# Fitting a minibinder to DinB

The target is the damage-inducible protein DinB from Chloroflexota, possibly a single domain of it. Its site mixes aromatic and aliphatic side chains with histidines and acidic residues. A binder has to cover oily surface without leaving polar groups short of partners.

Target sequence: MEAFLNPEYFNRLYDYNYWAHRRVWDCVMELNPEEFETDLDYSIGSIRTQVIHTMGVEHWWITFLSEGILSFLDIEDYPNRTVIRDKWDEIEAYVRGYIQSLTPAELDREVKPPFWEDHERPVKVWEALLQVANHSTDHRAQTLAGLHRLGAPTVGQDSLDYISDETALCNS

Starting binder, 63 residues: MRKVTAEEAAQLAWIFPEDLRMVDRIIAFAKRQGISPEDLLREARELEDKGARFSEEIFRRAE

Modelled complex:
């Protein structure tokens, strides 16, 4: 069994992911509604689109890994930050439940999304979990850049800041 | 897994808007599901009307 098949690592990684998410989310909440929806003519458009996309990718992957089904969030169902926050809290609870249930065997399980071609290799659950966390970090950075362009406050998301946080250290 | 609809295939494309290899996978998958390029593109445009933003490359690759 490979050394990176450690459930404790992924529990810490996803706790960091939500710690960073909520720090950036607090900055997003400072926007007025017009700023939230302004197309920034970069990547996937507005801050609204960024947060819905990030949430939707997280939801899709974890639902696929956990239940083997395709489940999508429809952007029109998420018109404002109150609706987005409520759904993301629900998704976070679901994701944390799956992460807390991890075993080395689950991390080593192979999956293949149904839209991949027959010749493509499957991925391991741990590879997909790393992809989700990395994707979220990427889109948080894009969101922070968008916030800066809008003249809004921003915040750091360094993993070392998470590690030094007394609350985060209690979970290790 | 049941067959996906054209709308669901467009949602998949929106999940991976910046990954051209994934765009190719989704187009090939839509074809295997019997979804026409016209239907896929129509659904993608409807998602854009709702606020999604696709890479222009999905439209070129689906032609």
């Amino acid at each position: 069994m490979e050394a990176f098949l450690n459930p404790e690592y992924f529990n810490r990684l996803y706790d960091y992911n939500y710690w960073a998410h909520r720090r950036v989310w607090d900055c997003v909440m400072e926007l007025n509604p017009e700023e939230f929806e302004t197309d920034l003519d970069y990547s996937i458009g507005s801050i609204r689109t960024q947060v819905i996309h990030t949430m939707g990718v997280e939801h899709w992957w974890i639902t696929f890994l956990s239940e083997g089904i395709l489940s999508f969030l429809d952007i029109e169902d998420y018109p404002n930050r109150t609706v987005i926050r409520d759904k993301w809290d629900e998704i976070e609870a679901y994701v944390r439940g799956y992460i807390q249930s991890l075993t080395p065997a689950e991390l080593d399980r192979e999956v293949k999304p149904p839209f991949w071609e027959d010749h493509e290799r499957p991925v391991k659950v741990w590879e997909a979990l790393l992809q989700v966390a990395n994707h979220s970090t990427d889109h948080r950075a894009q969101t922070l850049a968008g916030l800066h362009r809008l003249g809004a406050p921003t915040v750091g998301q360094d993993s070392l800041d998470y590690i030094s946080d007394e609350t985060a250290l209690c979970n290790s | 897994m049941r067959k996906v609809t054209a709308e669901e295939a467009a949602q998949l494309a929106w999940i991976f808007p910046e990954d051209l290899r994934m765009v190719d996978r989704i187009i090939a998958f839509a074809k295997r599901q019997g979804i026409s390029p016209e239907d896929l593109l129509r659904e993608a445009r409807e998602l854009e009307d709702k606020g999604a933003r696709f890479s222009e490359e999905i439209f070129r690759r689906a032609e």

All structures and binding outcomes here come from prediction and scoring, with nothing measured. Each mutant is made from, and compared with, the best binder so far, called the working design. Substitutions are always in the binder.

## Helix 1 and the binder's loops

Problem: What does M1→N + E8→L + Q11→R do at the N-terminus and in helix 1?

Solution: Predicted binding is essentially unchanged, so the starting binder stays. N1 loses the methionine's packing on target L70 and P114, while L8 rests on target F72 as the glutamate did. R11 leaves F72 for salt bridges with target D74 and E76. Gains and losses may cancel.

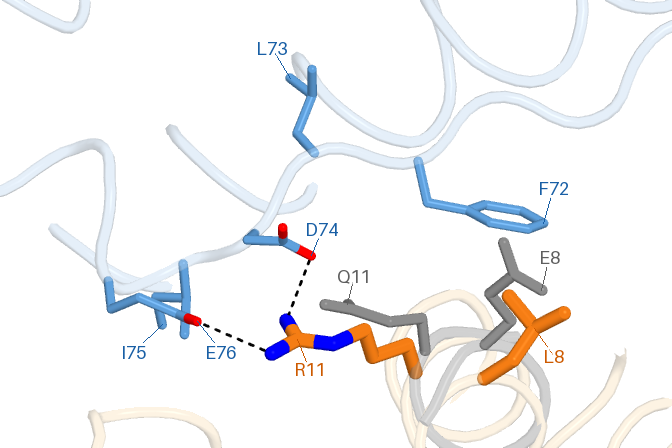
Q11→R and E8→L beside target F72, D74 and E76, with old side chains gray, new ones orange and target residues blue. Dashes in these pictures mark polar contacts in a single prediction; the discussion ignores those that don't recur across predictions.

Problem: How does E18→D, a shorter acid in the loop after helix 1, fare?

Solution: The score is about level, and the mutant is not adopted. E18 hydrogen-bonds to target S43, but the mutant's placement is too uncertain to say what aspartate does.

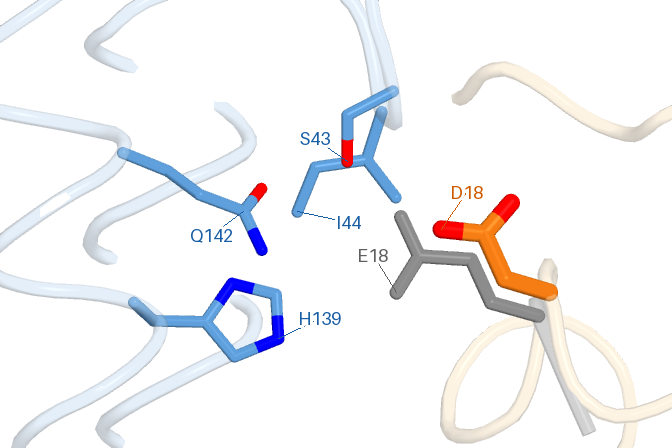
E18→D near target S43, I44 and H139.

Problem: What about E18→I?

Solution: This substitution is predicted to impair binding and is dropped. Isoleucine's side chain cannot hydrogen-bond to target S43, so the position may need polarity, although no reliable model of this complex emerges.

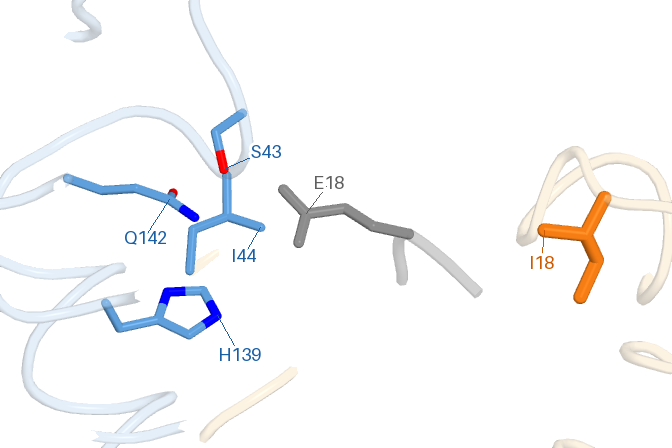
E18→I laid onto the earlier design's pose, near target S43, I44 and H139.

Problem: What follows from G51→A, in the loop after helix 3?

Solution: Predicted binding is weaker, so glycine stays. Its backbone hydrogen-bonds to target T49. A methyl group might crowd that approach or restrict the turn, but the mutant cannot be placed with confidence.

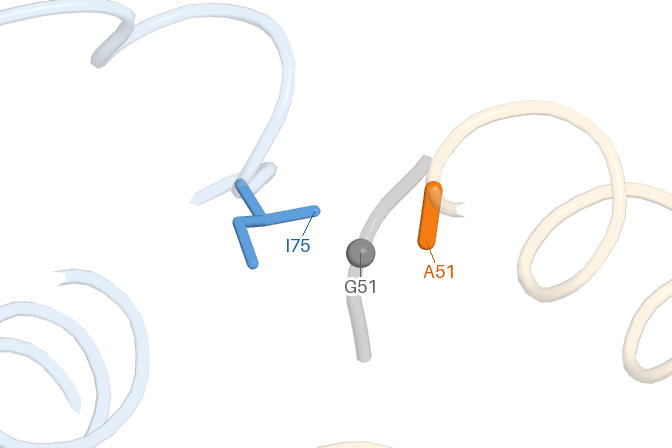
G51→A near target I75.

## Helix 2 and the loop after helix 3

Problem: How does M22→Q, which puts an amide in helix 2, compare?

Solution: It is far superior by the score and becomes the working design. M22 packs against target F115 and W116, whereas Q22 only grazes F115. Elsewhere, binder W14 gains a backbone hydrogen bond to target H53 and binder F16 reaches target W61, while binder P17 leaves target I44. The local contacts do not explain the gain; the binder may settle differently as a whole.

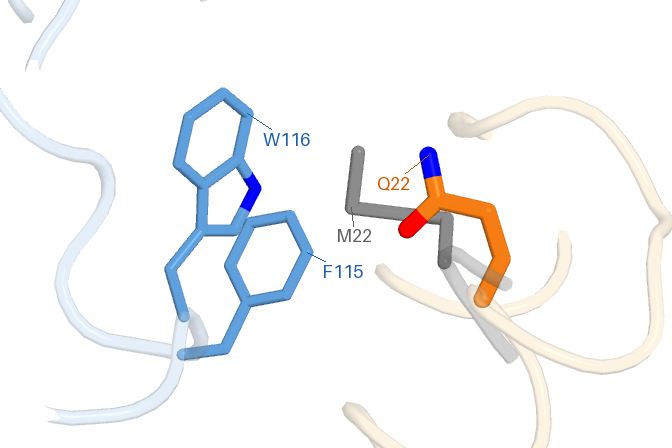
M22→Q beside target F115 and W116.

Problem: What is the effect of R53→F, in the loop after helix 3?

Solution: The mutant is inferior by the score and is set aside. Arginine forms a salt bridge with target D39 and touches target I44; phenylalanine lies against target S43 and I44. A wholly nonpolar ring may suit this largely polar loop poorly.

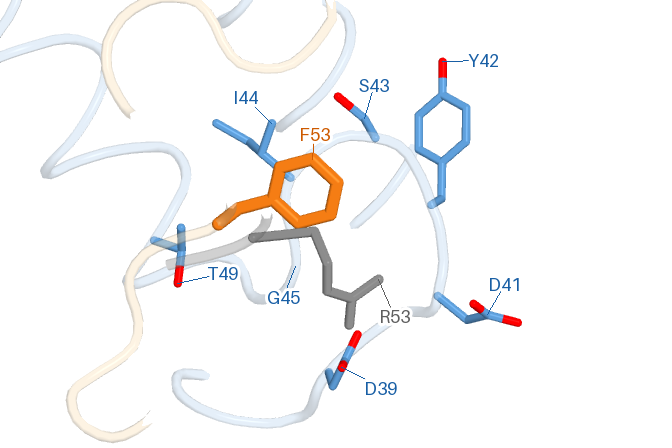
R53→F near target D39, D41, S43 and I44.

Problem: In helix 2, does R25→K make a difference?

Solution: It is predicted to improve binding and is carried forward. Like arginine, lysine packs on target F115, W116 and E120 and forms a salt bridge with E120. Binder P17 regains target I44, and binder Q22 now rests on F115. The slimmer side chain may let its neighbors sit closer.

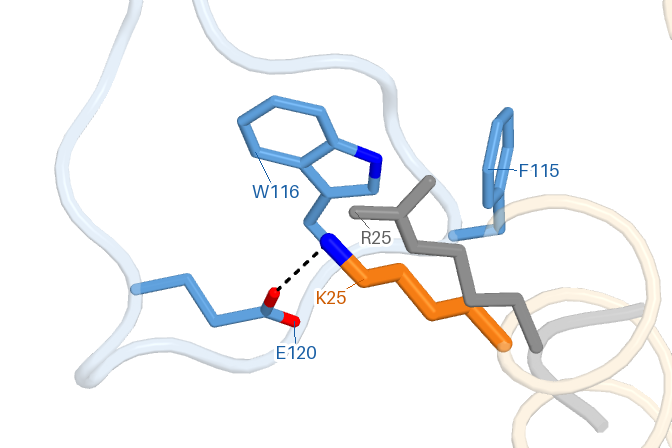
R25→K beside target F115, W116 and E120.

## The contact faces of helices 1 and 2

Problem: What happens with W14→F, a smaller aromatic in helix 1?

Solution: Predicted binding is much weaker, and tryptophan stays. Phenylalanine keeps the contacts with target T49 and H53 but loses target I75. The larger indole is probably needed to span them.

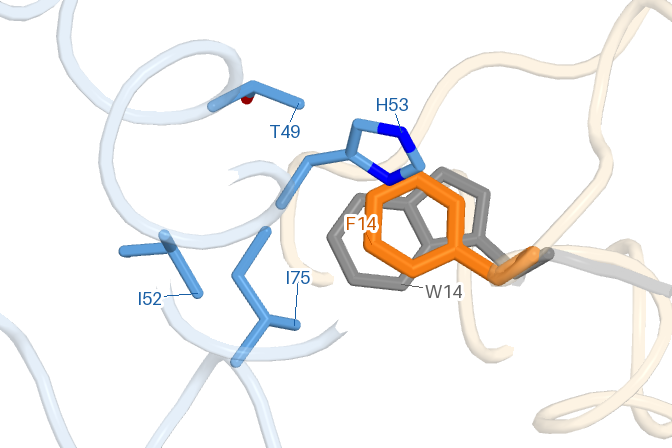
W14→F among target T49, H53 and I75.

Problem: How does L12→M, also in helix 1, turn out?

Solution: It is far inferior by the score and is discarded. Leucine touches target W60, F72 and F115, while methionine misses W60. A branched side chain seems to fill this aromatic cluster better than a flexible, linear one.

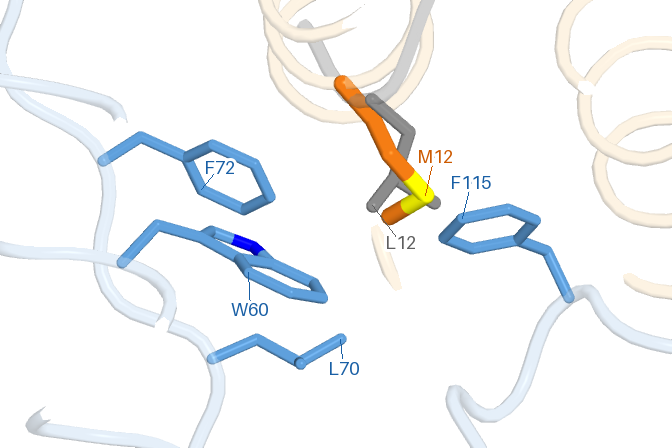
L12→M among target W60, F72 and F115.

Problem: What does I26→F do in helix 2?

Solution: It is predicted to impair binding severely, so isoleucine remains. I26 packs against target F115. A ring may be too bulky here, though the mutant's pose is too doubtful to confirm that.

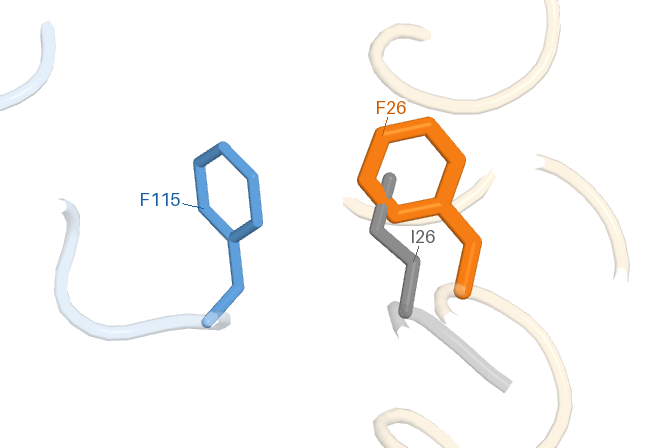
I26→F beside target F115.

Problem: How does Q11→W in helix 1 compare?

Solution: Predicted binding is far weaker, and the mutant is dropped. Glutamine touches target F72 and hydrogen-bonds to target D74. Tryptophan gives up that bond, keeps F72, reaches target G56 and W60, and bonds to the backbone of target L73. However, binder W14 loses target T49 and its backbone bond to target H53, and binder F16 loses target W61. The added bulk appears to displace its neighbors.

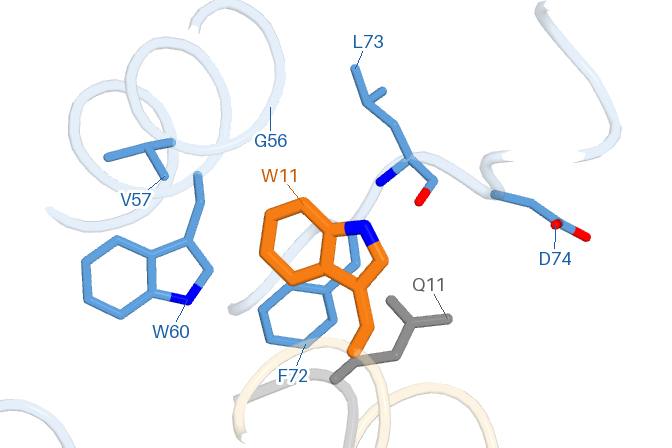
Q11→W near target W60, F72, L73 and D74.

## The loops and the polar rim

Problem: What comes of P17→K, just after helix 1?

Solution: This mutant is superior by the score and becomes the working design. Lysine keeps proline's contact with target H53 but loses target I44. Binder E18 switches its hydrogen bonding from target S43 to target H53 and H135, and binder R2 reaches target L70, although binder W14 loses T49 and its backbone bond to H53. Removing proline may free the loop to aim its acid at the histidines.

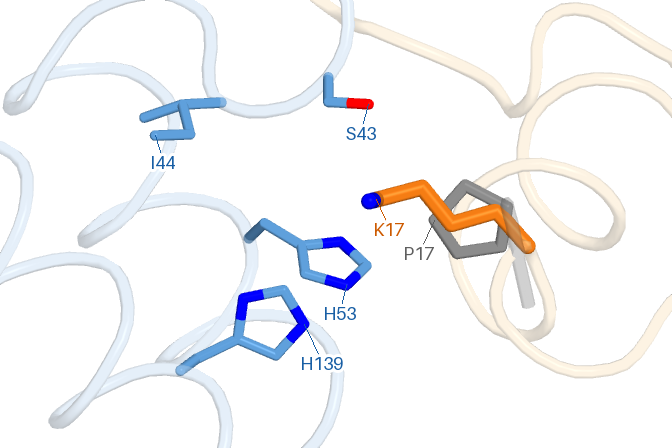
P17→K near target S43, I44, H53 and H139.

Problem: How does R53→H fare in the binder's later loop?

Solution: The score hardly moves, and arginine stays. Histidine exchanges the salt bridge with target D39 for packing on target Y42 and G45. The bridge therefore seems dispensable when the replacement is polar.

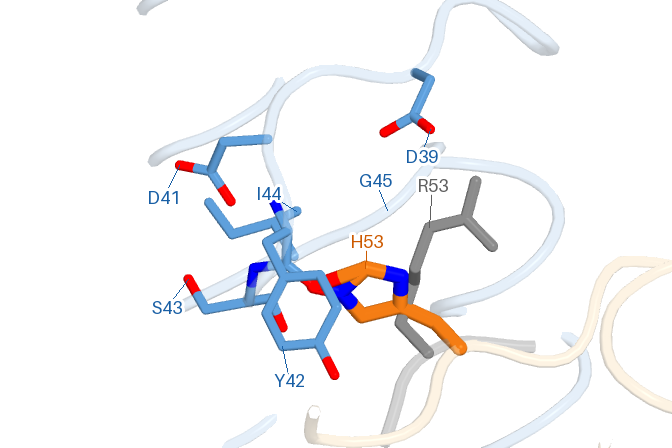
R53→H near target D39, Y42 and G45.

Problem: What does A52→R do in the same loop?

Solution: It is predicted to impair binding and is not kept. Alanine only brushes target T49 and I75. Arginine packs on I75 and hydrogen-bonds to the backbone of target L73, but binder W14 and K50 both lose I75. The long side chain may take their place.

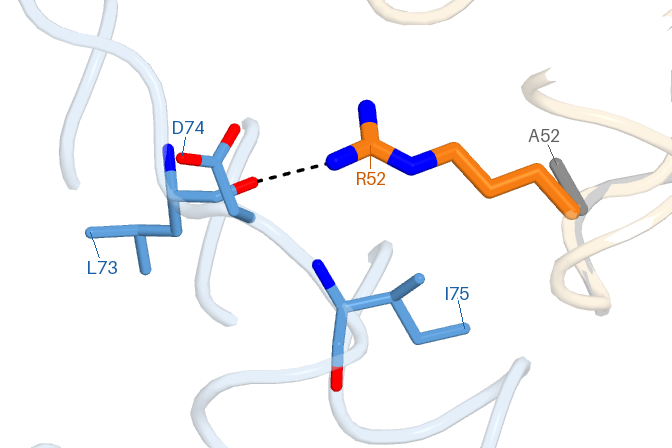
A52→R near target L73, D74 and I75.

Problem: What does Q11→R do on its own?

Solution: Predicted binding is about the same, so glutamine remains. Arginine retains target F72 and turns the hydrogen bond with target D74 into a salt bridge. Competition from water may limit the value of that charge pair.

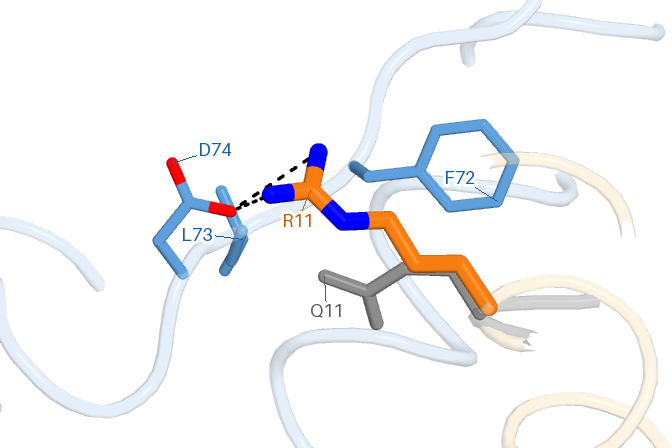
Q11→R beside target F72 and D74.

Problem: How does the combination E18→P + Q22→M + R53→F compare?

Solution: It is far inferior by the score and is discarded. P18 loses the hydrogen bonds to target H53, H135 and H139. M22 still packs on target F115 and W116 but lacks the hydrogen bond that glutamine now makes to W116. F53 trades the salt bridge with target D39 for contact with target S43 and G45. Each substitution removes a polar interaction, and their shares cannot be separated.

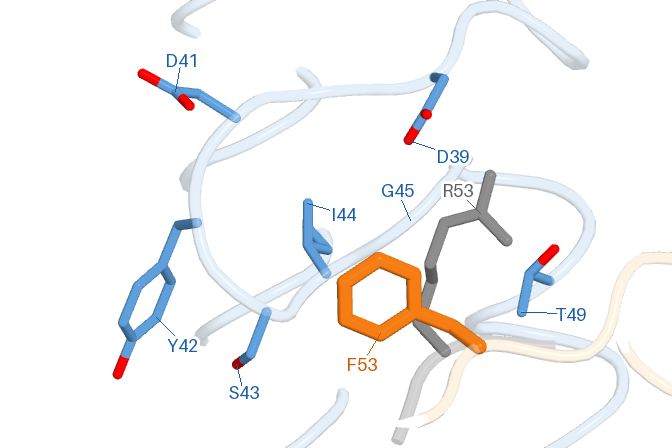
R53→F near target D39, S43 and G45.

Problem: What results from A13→L + E18→D + R53→H, spread over helix 1 and two loops?

Solution: Predicted binding is stronger, and all three are carried forward. Position 13 has no lasting target contact before or after. D18 keeps the bonds to target H53, H135 and H139, while binder H53 leaves target D39 for target S43 and G45. Binder W14 recovers target T49 and its backbone bond to target H53, and binder K50 gains a backbone bond to target R48. E18→D and R53→H were each neutral in earlier designs, and A13→L is untested alone, so no single substitution earns the credit.

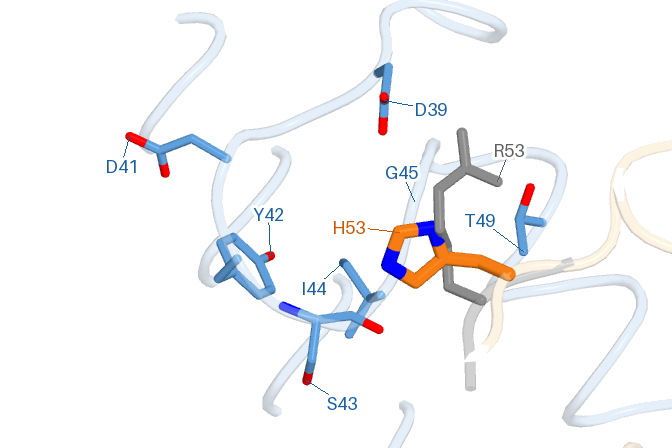
R53→H near target D39, S43 and G45.

## What this target wants

The best design carries A13→L + P17→K + E18→D + M22→Q + R25→K + R53→H. It is far superior to the start by the score, and its interface is predicted with confidence.

Final binder: MRKVTAEEAAQLLWIFKDDLRQVDKIIAFAKRQGISPEDLLREARELEDKGAHFSEEIFRRAE

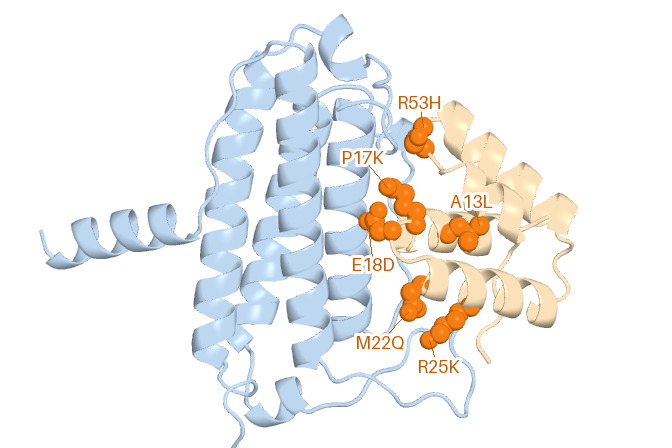
The final complex, with the target pale blue, the binder pale orange and side chains that differ from the start as orange spheres.

The predictions favor a closely fitted hydrophobic center. Binder L12, I15 and F16 cover the aromatic patch around target W60, binder W14 spans target T49, H53 and I75, and binder I26 rests on target F115.

Around that center, they favor polar side chains on the binder: an acid at 18 facing target H53, H135 and H139, lysine over proline at 17, glutamine at 22 beside target W116, and lysine at 25 paired with target E120. Position 11 accepts glutamine or arginine, and position 53 arginine or histidine. Small residues are preferred at 51 and 52.

The predictions argue against shrinking W14, exchanging L12 for methionine, placing aromatic bulk at 11 or 26, and making 18 or 53 nonpolar. A new contact is worth little if it costs neighboring residues theirs.